# Shaping a minibinder against a ferredoxin subunit

The target is a non-heme iron oxygenase ferredoxin subunit from Gammaproteobacteria: MTSKTPGKKPAEPLGEFTRFCPLADVPAGTRKALKMGDSWVLVINANDRLFAVAGLCSHQAKPLLNGRVRNCRITCPVHGARFDLATGEALDLPATKPIATYDLRVVDGWIEVCL

The starting design is a 94-residue minibinder: MERFEVSDEKKIEKVLELIEEIKKYKPKGFTKENIRKIFQKAIKEGGVSYINIDEEDLQIILEFKDGSVDIFEIESDHEKEIKKIFKKIKKVLQ

Structure prediction before any mutation:
């Protein structure tokens, strides 16, 4: 299954895809966080749609990993700001900057992420 | 949120029975997956060190020995009933 995610802006994605985990490890209704290099990456399976986003909120770099997910939006558990999982856009104050989104694909049963 | 070390197989079997009860309340977002099987696989095969139970946000969070984290979030129109199940899970793990 190939999930559609927003590409990096404004240019085409240029990075390499790195294996994140097997698709079977992130069934619908779950999410998995993994530290890739120096960055936490959060992969979310919301109603069989896969999203890859930054694991830290853009407001004061607080953890986003355990934020509540509803309607393909994640709420920062520290400050309550919501972010759109498809675009990374901040939807509520105090957050004004988007979180990063990453290109994601499924190849040979593995979720791969391009940072 | 309360954090529990995974060390007792009998406690884990009781937790899995309680997770099965969640299905009675038709949690959203779990279309084809068996919730109990997902947790059972993760705990028995995945190297889980800690289980975190967050009844306010209806999350079960699995910390693995390799540093990765799985989060299982329950969305349902029956949150009060599911919170009662989460409280029972916490008592079993204590």
């Amino acid at each position: 299954m190939t999930s559609k995610t927003p590409g990096k802006k404004p240019a085409e994605p240029l990075g390499e895809f790195t294996r994140f985990c097997p698709l079977a490890d992130v069934p619908a209704g779950t999410r998995k966080a993994l530290k890739m290099g120096d960055s936490w990456v959060l992969v979310i399976n919301a109603n069989d749609r896969l999203f890859a986003v930054a694991g830290l909120c853009s407001h004061q770099a607080k953890p986003l990993l355990n934020g509540r997910v509803r309607n393909c939006r994640i709420t920062c558990p520290v400050h309550g700001a919501r972010f759109d999982l498809a675009t990374g856009e901040a939807l509520d104050l105090p957050a004004t900057k988007p979180i990063a989104t990453y290109d994601l694909r499924v190849v040979d049963g593995w979720i791969e992420v391009c940072l | 949120m309360e954090r529990f070390e995974v060390s007792d197989e009998k406690k884990i079997e009781k937790v899995l029975e309680l997770i099965e009860e969640i299905k009675k309340y038709k949690p959203k977002g779990f279309t084809k997956e068996n919730i109990r099987k997902i947790f059972q696989k993760a705990i028995k095969e995945g190297g889980v060190s800690y289980i975190n139970i967050d009844e306010e946000d209806l999350q079960i969070i699995l910390e693995f020995k390799d540093g990765s984290v799985d989060i299982f979030e329950i969305e349902s129109d029956h949150e009060k009933e599911i919170k009662k199940i989460f409280k029972k899970i916490k008592k079993v793990l204590q």

The site centres on the target strand from Gly29 to Leu34, which pairs with the binder's fourth strand. Target Ala24, Asp25 and Pro27 lie to one side, and target Leu65, Asn66, Arg68 and Arg70 to the other. All structures here are predicted, and every binding outcome is computed from their interfaces rather than measured.

Each candidate changes binder residues in the best design so far, called the parent.

## The second helix and its neighbouring loop

The first candidate has asparagine in place of Gly46, in the second helix, and glutamate in place of Lys91, in the third. Neither original residue contacts the target steadily. For this pair, predicted binding is higher, and both changes carry forward. Asn46 only grazes target Asp25 and Glu91 makes no lasting contact, so the contacts leave the gain unexplained.

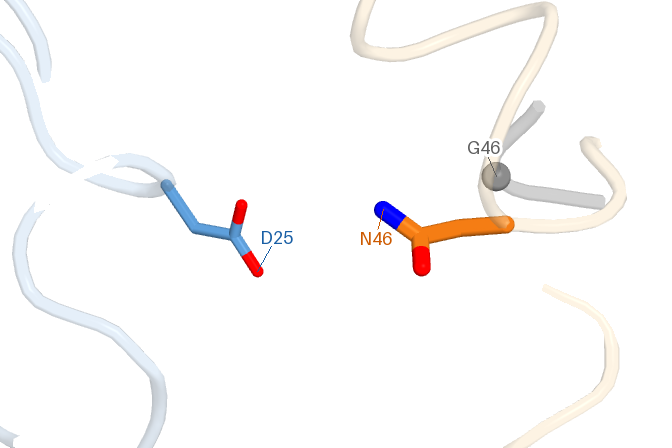
Asparagine in place of Gly46 near target Asp25, with the old residue gray, the new one orange and the target blue. Dashes in these pictures mark polar contacts in a single prediction; the text counts only contacts that most of the models share.

Next come tyrosine in place of Phe30, a loop residue resting on target Gly29, and glutamate in place of Ile38, a helix residue resting on target Pro27. The predicted outcome is a large loss of affinity. No reliable bound arrangement emerges. Adding a hydroxyl and a charge at two nonpolar contacts may be costly, though either change could dominate.

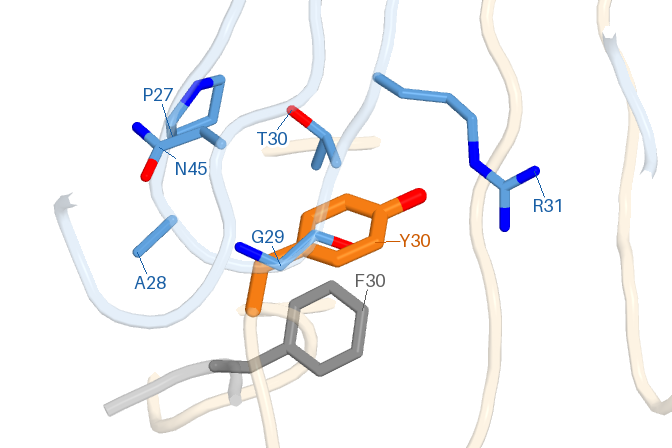
Tyrosine in place of Phe30, overlaid on the parent's pose near target Pro27, Gly29 and Arg31.

## The paired strand and its flanks

This candidate puts threonine in place of Ser7, serine in place of Ala42 and glutamine in place of Asp70. Only Asp70, on the fourth strand, engages the target, through a salt bridge to Lys32. The prediction is that these changes may render the binder more potent, and the candidate becomes the parent. Gln70 hydrogen-bonds to the backbone of target Asp25, binder Glu33 meets target Pro27, and binder Glu73 gains a backbone bond to target Gly29. Glutamine's reach and ability to donate hydrogen bonds may help, but its contribution is not isolated.

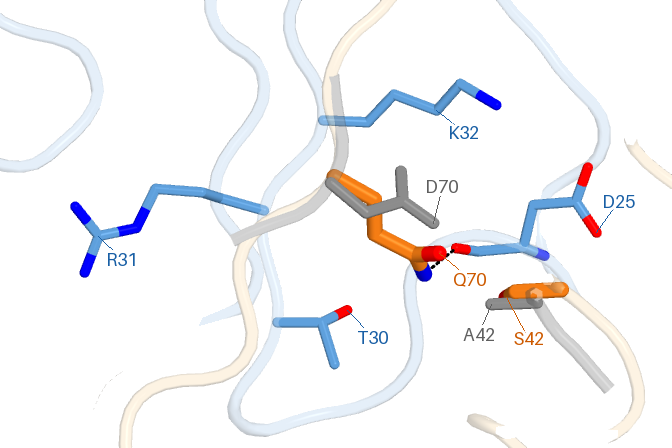
Glutamine in place of Asp70 and serine in place of Ala42, near target Asp25 and Lys32.

Now consider leucine in place of both Glu33 and Ile71, with methionine in place of Glu75. Glu33 touches target Pro27, and Glu75 forms a salt bridge with target Arg70. Ile71 pairs its backbone with target Arg31 and nestles against that residue, Leu65 and Asn66. The computed effect on binding is strongly negative. Both leucines retain their contacts, but methionine touches Arg70 without pairing charges. The backbone bond between binder Gly29 and target Gly29 disappears, as does Glu73's packing against target Arg68. The missing salt bridge plausibly contributes.

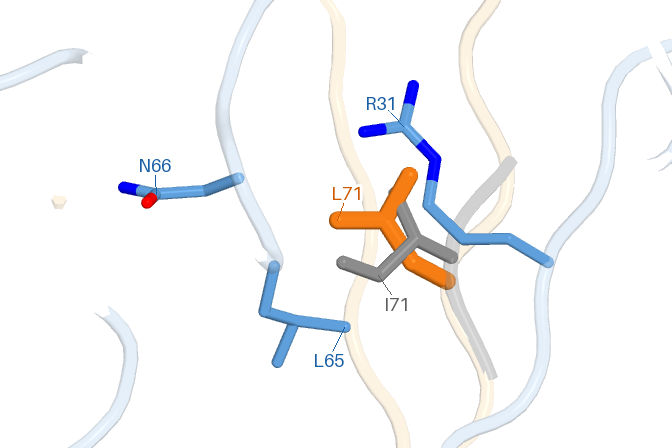
Leucine in place of Ile71, beside target Arg31, Leu65 and Asn66.

Another candidate has valine in place of Gln59, leucine in place of Ile61 and arginine in place of Glu73. On the third strand, Gln59 hydrogen-bonds to the backbone of target Asn66, which Ile61 brushes. Glu73 forms salt bridges with target Arg31 and Arg70 and bonds to the target backbone at Gly29 and Val69. This variant is expected to bind far less avidly than the parent. Val59 keeps only packing, Leu61 loses contact, and Arg73 bonds to the backbone of target Asn66 while crowding target Arg68. Trading two salt bridges for charge repulsion is a likely cause.

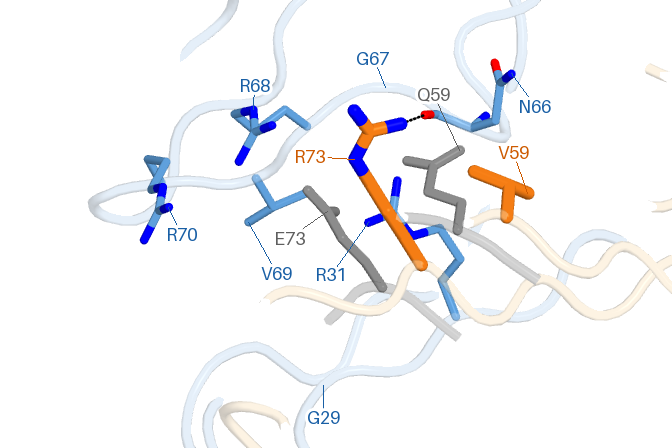
Arginine in place of Glu73 and valine in place of Gln59, near target Arg31, Asn66, Arg68 and Arg70.

Take alanine in place of Ser42, serine in place of Gln70 and phenylalanine in place of His78. Of these, only Gln70 has a steady partner, target Asp25. The set is predicted to be neutral for binding, and the parent stays. Binder Ser70 and Ser68 both hydrogen-bond to target Lys32, perhaps offsetting lost contacts with target Asp25, Pro27 and Gly29.

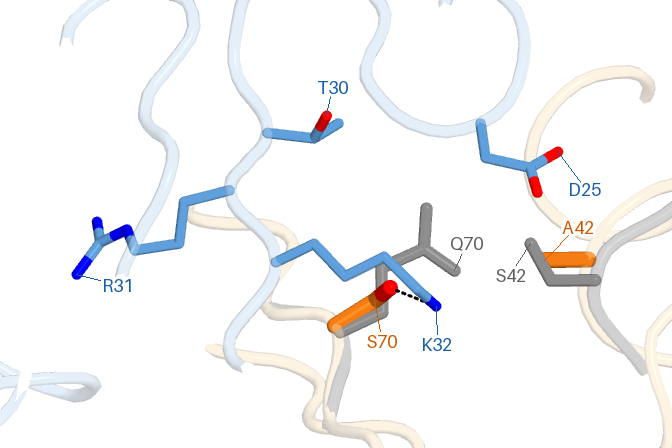
Serine in place of Gln70 and alanine in place of Ser42, near target Asp25 and Lys32.

Two side chains shorten next, with alanine in place of Val69, which pairs its backbone with target Ala33, and aspartate in place of Glu75, the partner of target Arg70. For these changes, modelled binding is lower. Both interactions survive, but binder Glu33 leaves target Pro27 and binder Ile71 leaves target Asn66. The shorter side chains may subtly shift how the binder sits.

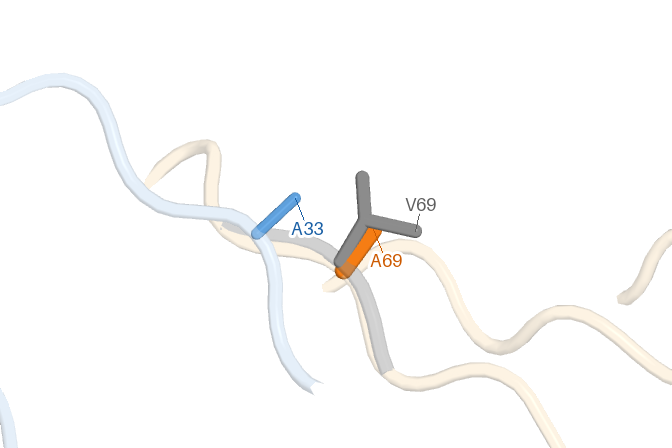
Alanine in place of Val69, opposite target Ala33.

The next candidate has phenylalanine in place of Met1, leucine in place of Gln70 and alanine in place of Glu73. Met1 skims target Asn66, Gln70 bonds to target Asp25, and Glu73 engages the target's arginines. The predicted outcome is a steep loss of affinity. Phe1 stays marginal, Leu70 leans on target Lys32, and Ala73 keeps only its backbone bond. Losing Glu73's salt bridges probably matters, although position 70 also gives up a hydrogen bond.

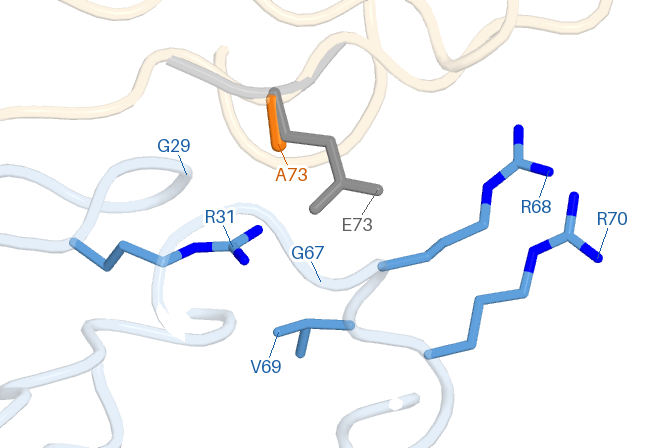
Alanine in place of Glu73, near target Arg31, Arg68 and Arg70.

Here we have glutamate in place of Lys41, glycine in place of Ser68 and valine in place of Ile71. Lys41 forms a salt bridge with target Asp25, Ser68 rests on target Leu34, and Ile71 lies against target Arg31, Leu65 and Asn66. By prediction, these changes may render the binder much less potent. Glu41 has no steady partner, Gly68 makes only glancing contact, and Val71 falls short of Asn66. The lost charge pair and thinner packing may add up.

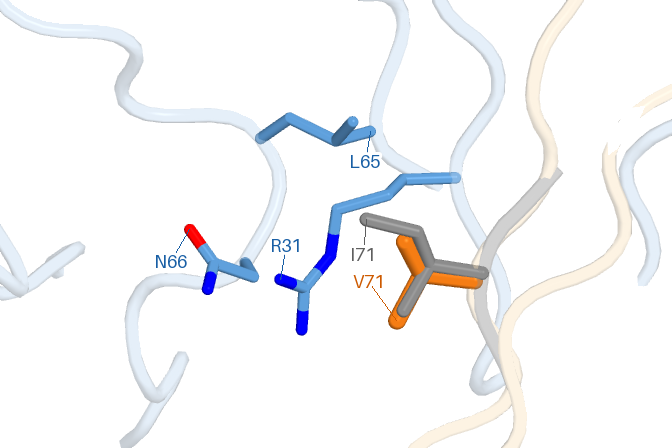
Valine in place of Ile71, beside target Arg31, Leu65 and Asn66.

## Around target Ala24, Asp25 and Lys32

This candidate carries asparagine in place of Ile38, threonine in place of Glu45 and phenylalanine in place of Leu62. Only Ile38 steadily touches the target, at Pro27. The computed effect on binding is positive, and all three changes enter the parent. Asn38 hydrogen-bonds to the backbone of target Ala24, while the other two stay off the interface. Binder Thr31 settles against target Pro27 and Ala28, bonding backbone to backbone with the latter. These gains seem to outweigh the contacts lost by binder Glu33 and Lys41, though no single change can take the credit.

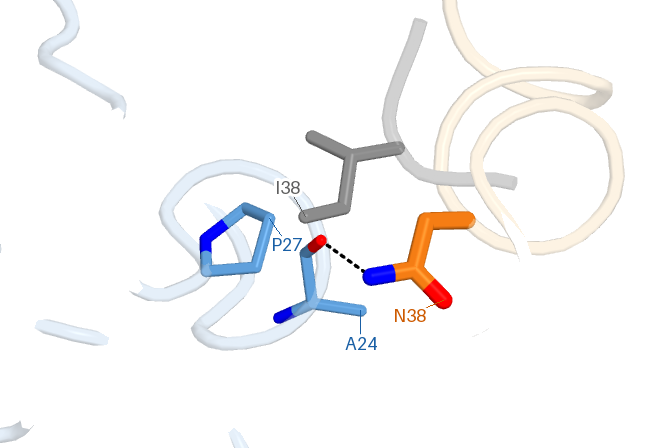
Asparagine in place of Ile38 near target Ala24 and Pro27, with the old binder overlaid on the new pose.

Next are lysine in place of Ser42, alanine in place of Asp57 and asparagine in place of Gln70. In this parent, Ser42 grazes target Asp25, the loop residue Asp57 forms a salt bridge with target Arg68, and Gln70 hydrogen-bonds to target Thr30 and the Arg31 backbone. The variant is expected to bind less avidly. Asn70 bonds to target Asp25 and Lys32 instead, and binder Asn38 loses its hydrogen bond. Charge may explain part of the decline, since Ala57 loses the salt bridge and Lys42 approaches the positive target Lys32.

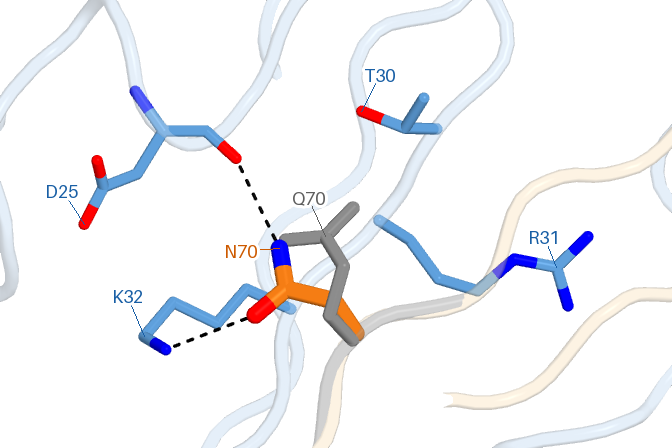
Asparagine in place of Gln70, near target Asp25, Thr30 and Lys32.

Consider tyrosine in place of Phe39, leucine in place of Phe64 and methionine in place of Gln70. From the second helix, Phe39 covers target Asp25 and Pro27. Phe64 brushes target Lys32, and Gln70 bonds to the target strand. The combination is predicted to be highly detrimental to binding. Tyr39 loses contact, Leu64 stays peripheral, and Met70 lies against target Thr30 and Lys32 without hydrogen bonds. Contacts also rearrange along the loop around binder Phe30. Lost ring packing and lost polar bonds could both contribute.

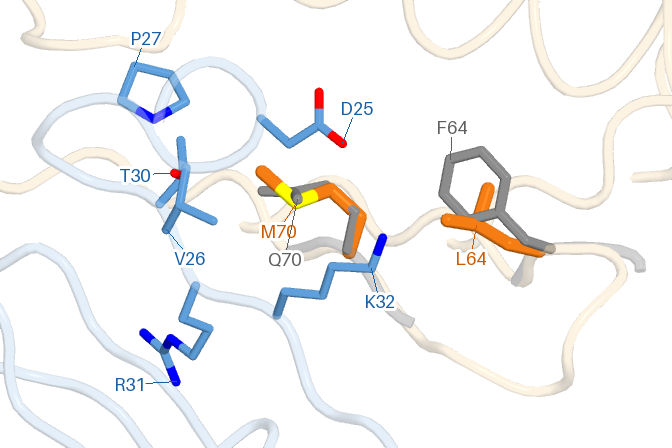
Methionine in place of Gln70 and leucine in place of Phe64, near target Pro27, Thr30 and Lys32.

## Across the strand pair and adjoining loops

Another candidate puts aspartate in place of Ile71, glutamine in place of Glu73 and tryptophan in place of Glu75. Ile71 supplies the packing around target Leu65, and the glutamates pair with target arginines. For this set, predicted binding is far lower. No dependable pose is found, plausibly because a charge enters a nonpolar contact while two complementary charges vanish.

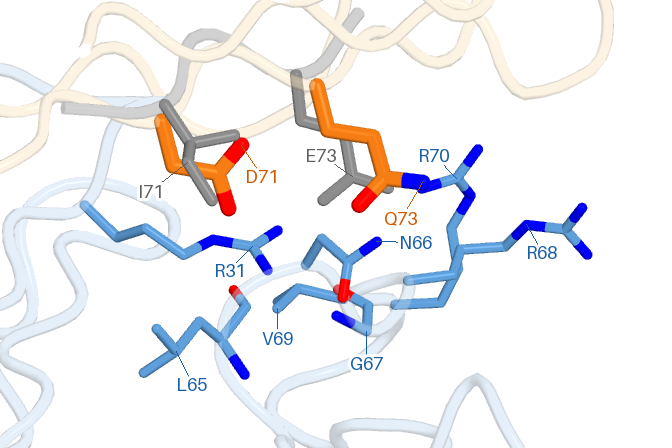
Aspartate in place of Ile71 and glutamine in place of Glu73, overlaid on the parent's pose near target Arg31, Leu65 and Arg70.

Now take serine in place of Thr7, threonine in place of Ser42 and proline in place of Gln70. Thr7 has no steady partner, Ser42 skims target Asp25, and Gln70 bonds to target Thr30 and Arg31. The predicted outcome is a large loss of affinity, with the binder's placement uncertain. Proline is the likeliest cause, because it lacks a backbone amide hydrogen and tends to distort strands.

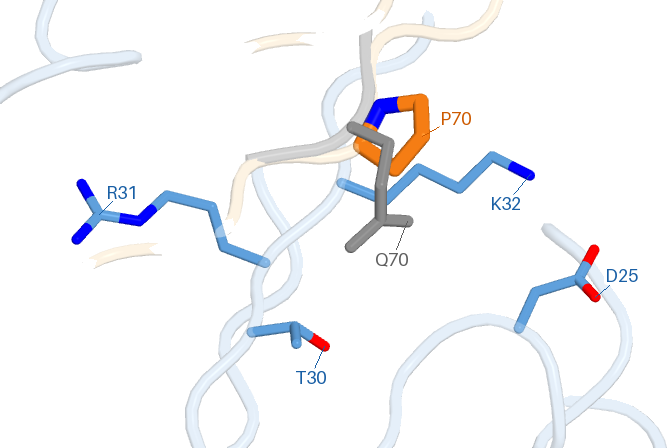
Proline in place of Gln70, near target Thr30, Arg31 and Lys32.

This candidate has serine in place of Gly29 and threonine in place of both Ser49 and Gln70. Binder Gly29 shares a backbone bond with target Gly29, Ser49 has no steady contact, and Gln70 bonds to the target strand. As modelled, the changes may leave the binder about equally potent, and the parent is kept. Ser29 hydrogen-bonds to target Asn47 and Thr70 to target Lys32, so new polar contacts appear to compensate for the old ones.

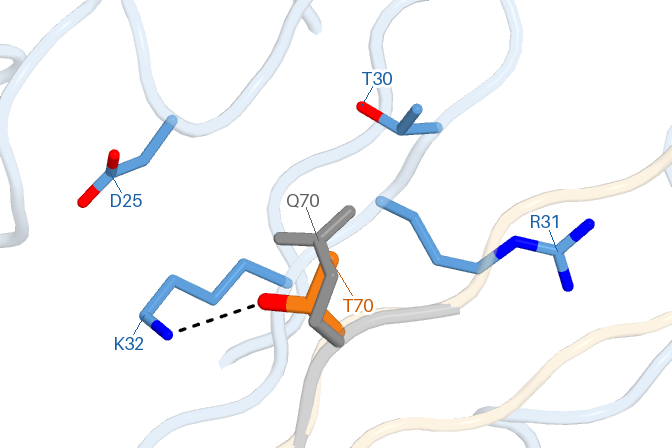
Threonine in place of Gln70, near target Thr30, Arg31 and Lys32.

Consider also tryptophan in place of Asn38, aspartate in place of Gln59 and alanine in place of Gln70. The original amides bond to the target backbone at Ala24, Asn66 and Arg31, respectively. The computed effect on binding is strongly negative. Without a trustworthy pose the cause is uncertain, but removing these hydrogen-bond donors and adding a bulky ring could each hurt.

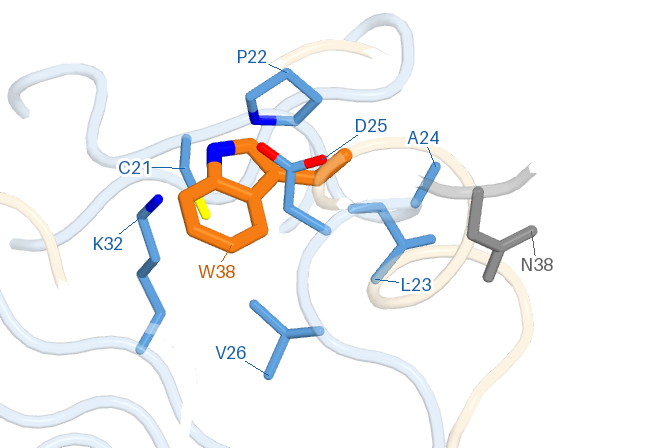
Tryptophan in place of Asn38, overlaid on the parent's pose near target Ala24, Asp25 and Lys32.

## The whole interface

The best design combines Asn46 and Glu91, then Thr7, Ser42 and Gln70, then Asn38, Thr45 and Phe62. It is predicted to bind far better than the starting design, and its interface is modelled with confidence.

Its sequence is: MERFEVTDEKKIEKVLELIEEIKKYKPKGFTKENIRKNFQKSIKTNGVSYINIDEEDLQIIFEFKDGSVQIFEIESDHEKEIKKIFKKIKEVLQ

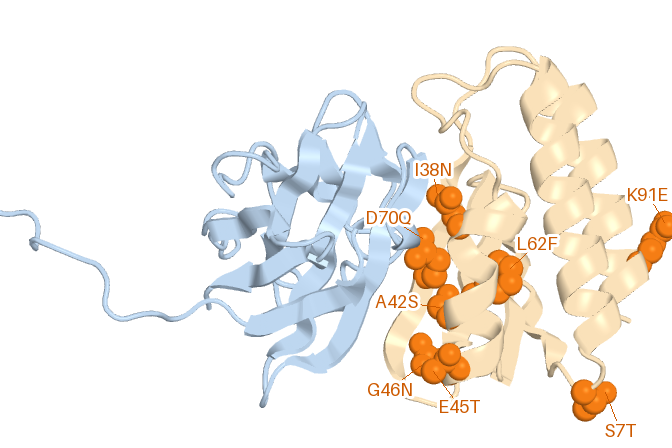
The final complex, with the target pale blue, the binder pale orange and side chains that differ from the start as orange spheres.

The predictions favor a binder strand whose positions 69, 71 and 73 pair with the backbone of target Ala33, Arg31 and Gly29. Because changes come in groups, preferences for individual side chains remain inferences. On the binder, valine suits position 69, isoleucine at 71 fits against target Leu65 and Asn66, and Gln59 reaches the target backbone nearby. Binder Asp57, Glu73 and Glu75 supply the negative charge that complements the target's arginines.

On the other flank, the predictions favor an uncharged polar residue at binder position 70, with glutamine retained and serine or threonine apparently tolerated. They also favor asparagine at 38, phenylalanine packing at 30 and 39, and binder Thr31 against target Pro27 and Ala28. They argue against removing or reversing the acidic charges, shrinking or charging position 71, placing proline or a nonpolar side chain at 70, adding bulk or negative charge at 38, and bringing a positive charge close to target Lys32.